Engineer: The target is a HAMP domain-containing protein from Actinomycetes.

Target sequence: MVERAGTAKRARSTRAAGGDPELDLRQLLAGLTAVRDGDFGTRLPEDGDGLLTEIATVFNGMVDQLSLFTSEVTRVAREVGTEGQLGGQAEVPGVSGTWKDLTDSVNAMAG

Starting binder: SSEELRRLAFRLAAATALAIAEETFSGSVDPDELREIRADLDEASALISRIEDPETRERKRRALEVFRRYYDELVAAAQ

Analyst: All structures and binding effects here are inferred by computation, not observed.

Engineer: Does binding survive glycine in place of the binder's Ala9 and phenylalanine in place of Leu74?

Analyst: No, it is predicted to weaken. Ala9, in helix 1, rests against target Met109 and Ala110, while Leu74 has no stable contact. Glycine removes a methyl group and may loosen the helix, but the variant has no reliable modelled placement to confirm that.

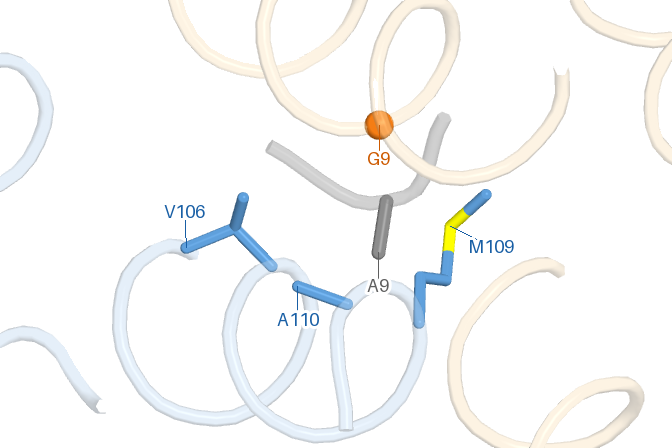
Glycine in place of Ala9 near target Met109 and Ala110, with the old side chain gray, the new orange and target residues blue. Only one of the repeated predictions is pictured each time, with dashes for its possible hydrogen bonds; a bond that most other predictions lack is treated as absent in the text.

Engineer: With alanine in place of Arg6 and valine in place of Phe25, would binding suffer?

Analyst: No, it is expected to hold steady, so the parent stays. In helix 1, Ala6 still touches target Ala110 but loses arginine's backbone hydrogen bond there. Val25 keeps target Leu32 and Met62 but misses Val35 and Phe59. These losses don't explain the unchanged result.

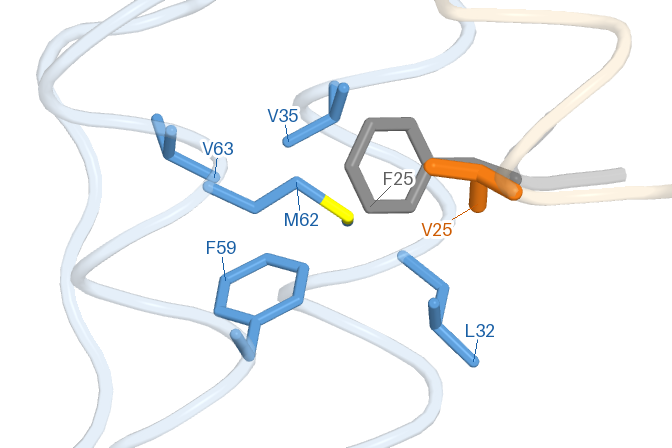
Valine in place of Phe25, beside target Leu32, Val35, Phe59 and Met62.

Engineer: Do tryptophan in place of Tyr70 and glutamate in place of Ala77 strengthen or weaken binding?

Analyst: Neither; predicted binding stays about the same, and neither is kept. Tyr70, in helix 3, hydrogen-bonds to target Thr98 and Asp101. Tryptophan only leans on Thr98, so those bonds may be dispensable. Binder position 77 makes no lasting contact either way.

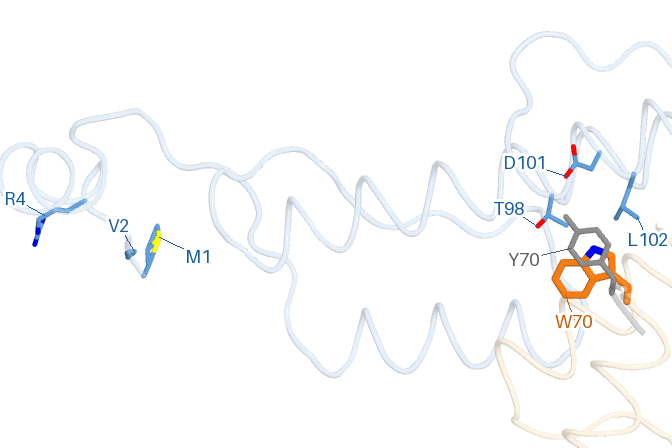
Tryptophan in place of Tyr70, beside target Thr98, Asp101 and Leu102.

Engineer: What is your verdict on histidine in place of Ala44 and tyrosine in place of Leu74?

Analyst: A predicted hindrance. Ala44, in helix 2, only grazes target Met109, and the variant cannot be placed confidently. Both variants with an aromatic ring at binder position 74 fare worse, which may reflect strain within the binder, though each carries another mutation.

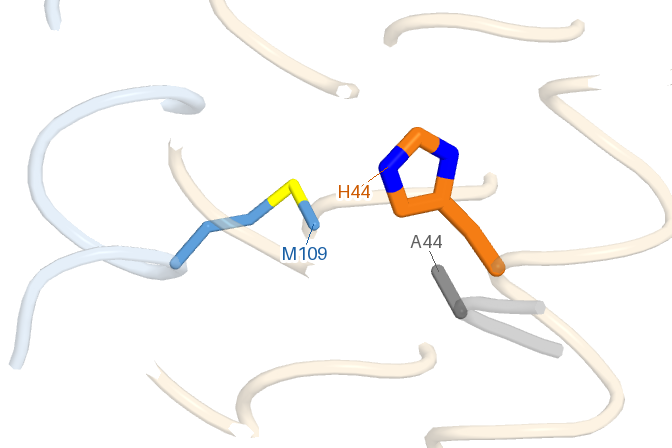
Histidine in place of Ala44, near target Met109.

Engineer: Is affinity lost with arginine in place of Glu3 and leucine in place of Ala14?

Analyst: No, it gains predicted affinity and becomes the parent. Ala14 only brushes target Val73, whereas leucine reaches from helix 1 to Thr70, plausibly filling spare room. Arg3 grazes target Leu86, where glutamate had no stable contact. Either mutation could contribute.

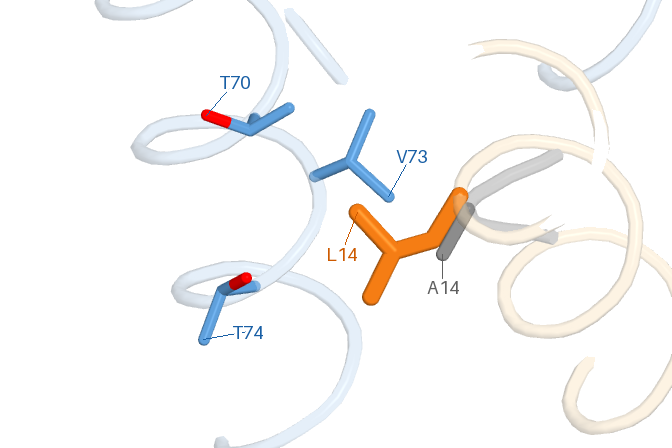
Leucine in place of Ala14, beside target Thr70, Val73 and Thr74.

Engineer: Would tyrosine in place of Ala13 and valine in place of Glu22 make a stronger or weaker candidate?

Analyst: Weaker, the predictions suggest. Ala13 sits against target Val106; tyrosine adds Phe69, Leu102 and a hydrogen bond to Thr103. But Val22 no longer brushes target Arg36, and binder Leu14, Ala21 and Ser26 lose contacts. The ring may prop helix 1 away from the target.

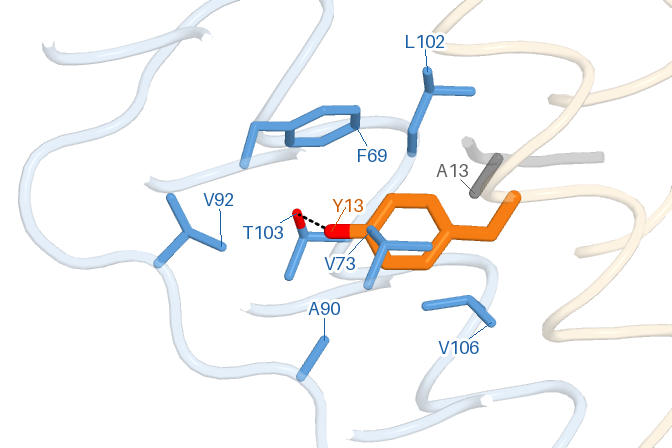
Tyrosine in place of Ala13, among target Phe69, Leu102, Thr103 and Val106.

Engineer: Does binding survive tyrosine in place of Arg3 and methionine in place of Ala63?

Analyst: No, predicted binding weakens sharply. Ala63, in helix 3, nestles against target Ser105, Ala108 and Met109, where methionine may not fit. Arg3's light touch on target Leu86 could also matter. No dependable arrangement emerges to settle it.

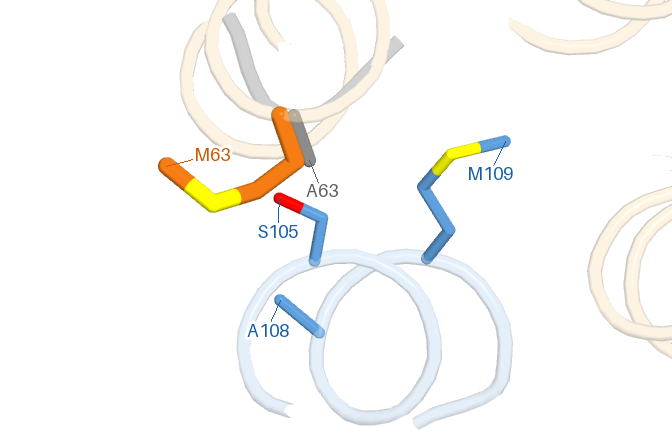
Methionine in place of Ala63, near target Ser105, Ala108 and Met109.

Engineer: With alanine in place of Arg6 and glutamine in place of Glu22, would binding suffer?

Analyst: No, it is predicted to improve, and both carry forward. Ala6 keeps target Ala110, giving up the hydrogen bond and Val80. Gln22 settles against target Arg36, which glutamate only skimmed, and binder Leu14 gains target Val73, though some other contacts lapse. Ala6 earlier appeared in an unchanged variant, but with a different partner, so the credit remains uncertain.

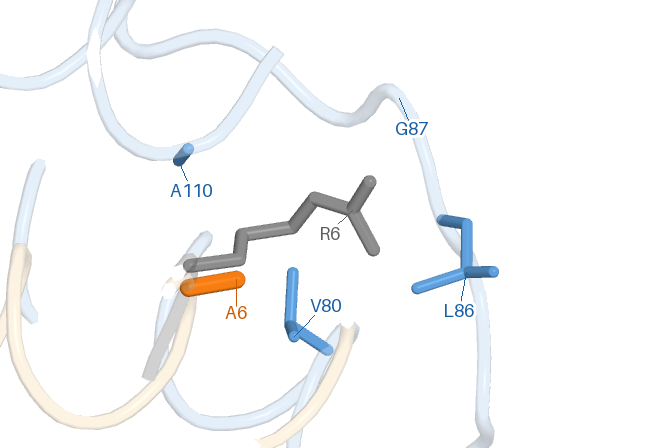
Alanine in place of Arg6, near target Val80, Gly87 and Ala110.

Engineer: Do isoleucine in place of Leu14 and glutamine in place of Phe67 strengthen or weaken binding?

Analyst: They are predicted to weaken it greatly. Phe67, in helix 3, covers target Leu102, Ser105, Val106 and Met109. Glutamine hydrogen-bonds to Ser105 but abandons Val106 and Met109, probably a poor trade on this greasy surface. Ile14 also loses target Thr70.

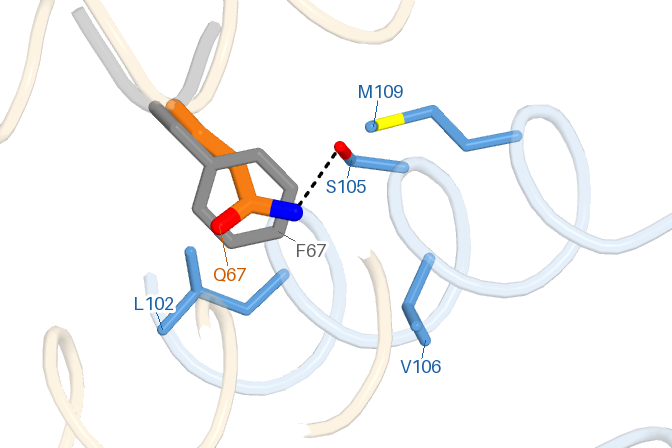
Glutamine in place of Phe67, beside target Leu102, Ser105, Val106 and Met109.

Engineer: Are histidine in place of Ile20 and tyrosine in place of Val66 a help or a hindrance?

Analyst: A major hindrance to predicted binding. Ile20 lightly touches target Thr98, Trp99 and Leu102, and Val66 lies against Ser105. Rings might crowd either spot, but the modelled complex is too uncertain to say.

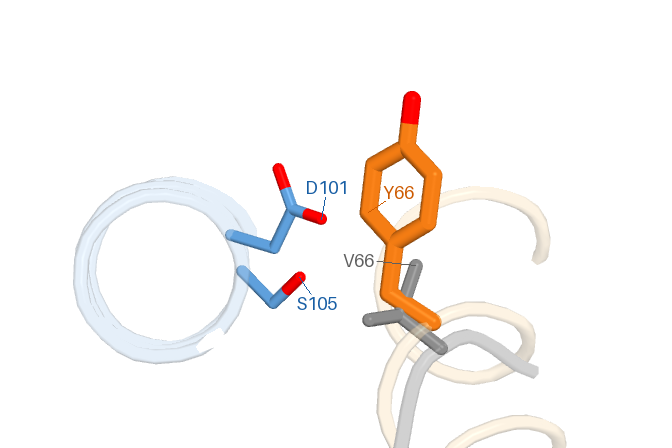
Tyrosine in place of Val66, near target Asp101 and Ser105.

Engineer: Is affinity lost with leucine in place of both Arg7 and Ala44?

Analyst: No, predicted affinity rises, making this the parent. Arg7 only grazes target Gly81, while Leu7 lies against Val80 and Gly81, a nonpolar patch that should suit it. Leu44 skims target Met109 as alanine did, and binder Leu5 now meets Met109. The two mutations' shares cannot be separated.

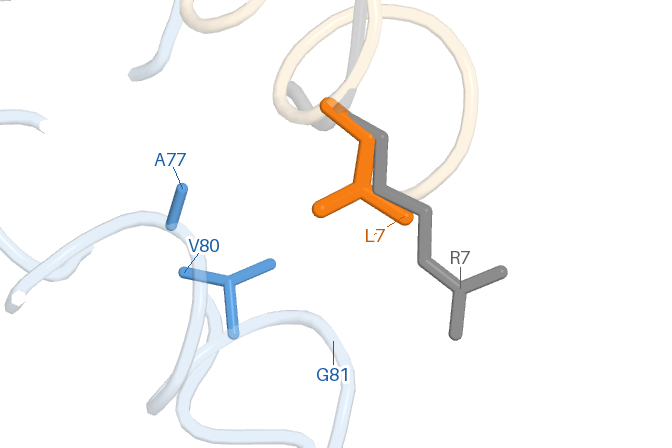
Leucine in place of Arg7, beside target Ala77, Val80 and Gly81.

Engineer: Would aspartate in place of Arg59 and methionine in place of Lys60 make a stronger or weaker candidate?

Analyst: Much weaker, as modelled, with no trustworthy placement. From helix 3, Arg59 hydrogen-bonds to the backbone of target Ala108, and Lys60 to that of Met109 and Gly111. Positive side chains suit the exposed carbonyls where a helix ends, and neither replacement can donate those bonds.

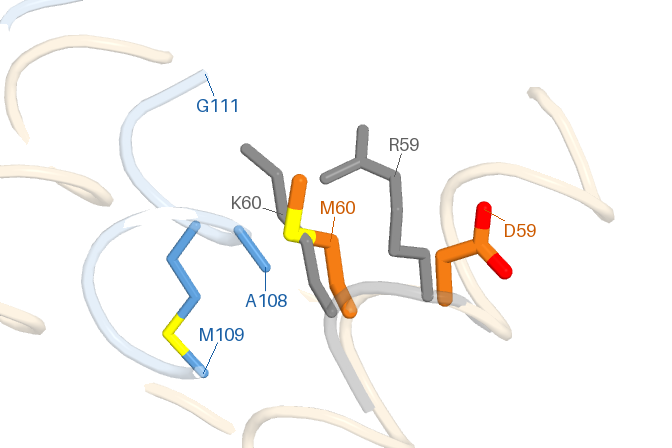
Aspartate in place of Arg59 and methionine in place of Lys60, near target Ala108, Met109 and Gly111.

Engineer: Does binding survive isoleucine in place of both Leu7 and Leu12?

Analyst: No, it is predicted to fall steeply. Ile7 keeps target Val80 but loses Gly81, and Ile12 loses a faint touch on Met109. Other residues gain Met109, but binder Ala13 and Ala21 lose packing. Isoleucine branches closer to the backbone, which may unsettle helix 1.

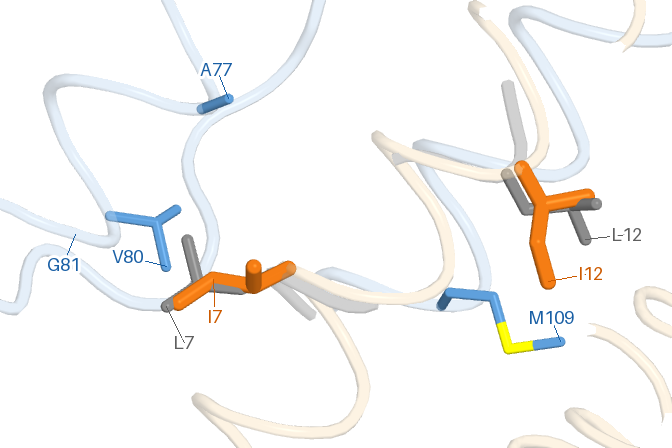
Isoleucine in place of Leu7 and Leu12, near target Val80, Gly81 and Met109.

Engineer: With leucine in place of Phe10 and valine in place of Ala21, would binding suffer?

Analyst: Yes, predicted binding suffers. Leu10 keeps most of phenylalanine's hydrophobic pocket but loses target Val80. Val21 adds target Val35 and Trp99, yet binder Ala13, Thr16 and Ile20 lose contacts. An underfilled pocket or extra bulk could be shifting helix 1.

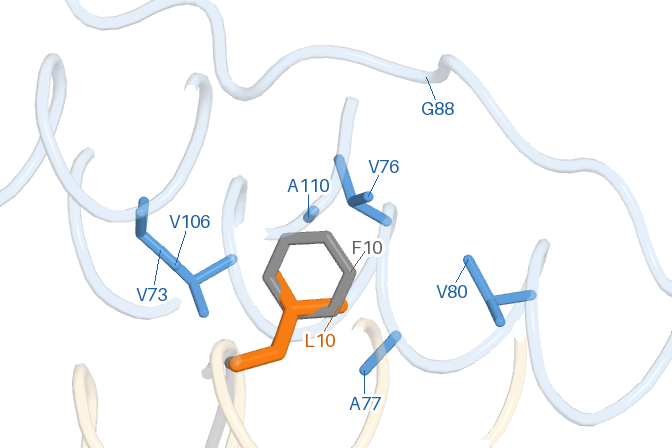
Leucine in place of Phe10, among target Val73, Val76, Ala77, Val80 and Val106.

Engineer: Do threonine in place of Ser26 and arginine in place of Phe67 strengthen or weaken binding?

Analyst: They weaken predicted binding severely. Thr26 touches target Arg36 just as serine does. Arg67 loses target Val106, and binder Ala63 and Val66 leave target Ser105. As with glutamine, a polar group seems ill suited here, though neither variant isolates it.

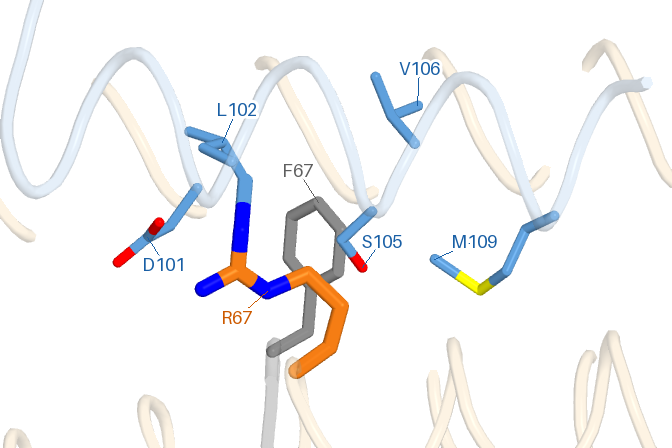
Arginine in place of Phe67, beside target Leu102, Ser105, Val106 and Met109.

Engineer: What is your verdict on phenylalanine in place of Arg3 and threonine in place of Ala63?

Analyst: A large predicted hindrance. In this parent, Arg3 hydrogen-bonds to the backbone of target Val80 and Gly81; phenylalanine merely rests on Val80 and Gly84. Thr63 adds target Met109, but binder Ala13, Ile20 and Ala21 lose contacts. Again an aromatic at 3 accompanies a larger residue at 63, so either could be responsible.

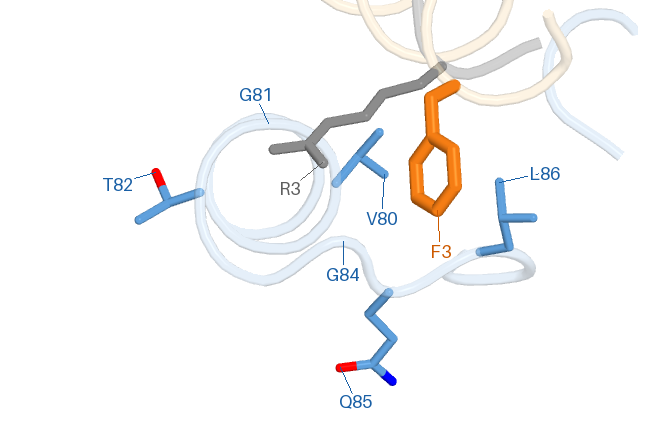
Phenylalanine in place of Arg3, near target Val80, Gly81 and Gly84.

Engineer: Is affinity lost with tyrosine in place of Ala6 and valine in place of Ala9?

Analyst: Yes, predicted affinity drops heavily. Tyr6 adds target Val80, Leu86 and Gly87, with backbone hydrogen bonds to Gly87 and Ala110, and Val9 adds Val106. However, binder Leu5, Phe10 and Ala13 each lose a contact, suggesting that the bulk displaces helix 1.

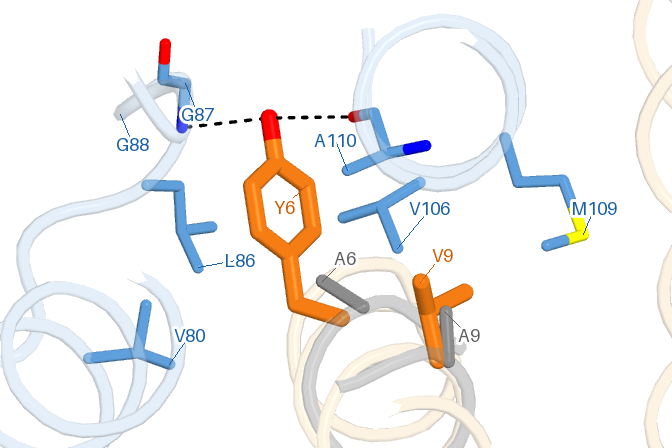
Tyrosine in place of Ala6 and valine in place of Ala9, near target Leu86, Gly87, Val106 and Ala110.

Engineer: Which design is best overall?

Analyst: The parent carrying Arg3, Ala6, Leu7, Leu14, Gln22 and Leu44. It is predicted to bind far better than the start, with a confidently modelled interface.

Final binder: SSRELALLAFRLALATALAIAQETFSGSVDPDELREIRADLDELSALISRIEDPETRERKRRALEVFRRYYDELVAAAQ

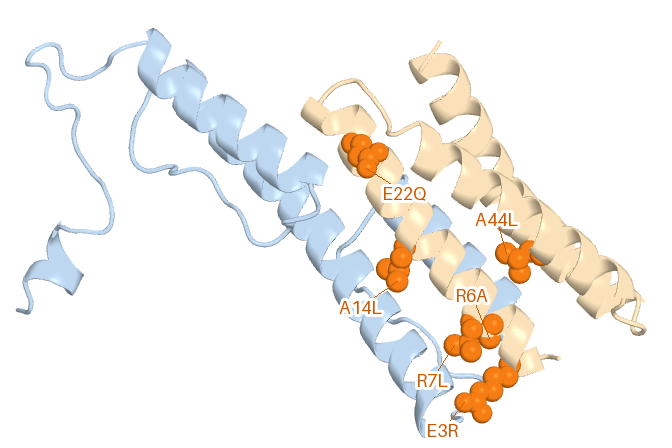
The final complex, with the target pale blue, the binder pale orange and side chains that differ from the start as orange spheres.

Engineer: What does this target want from a binder?

Analyst: The predictions favor a close-fitting hydrophobic face on helices 1 and 3. Binder Phe10 fills the pocket around target Val73 and Val106, Phe67 covers Leu102 through Met109, and leucines at 7 and 14 reach Val80 and Thr70. Alanines at 6, 9, 13, 21 and 63 seem to allow a close approach. At the edges, Arg3, Arg59 and Lys60 donate hydrogen bonds to the target backbone, and Gln22 meets target Arg36. Binder Phe25 and Tyr70 contribute contacts but appear more tolerant of change.

Since mutations come in pairs, the cautions are inferences: avoid polar residues at 67, aromatics at 3 or 74, isoleucine for the interface leucines, removing the charges at 59 and 60, and bulk at the snug alanines. Extra contacts at one position often come with losses elsewhere.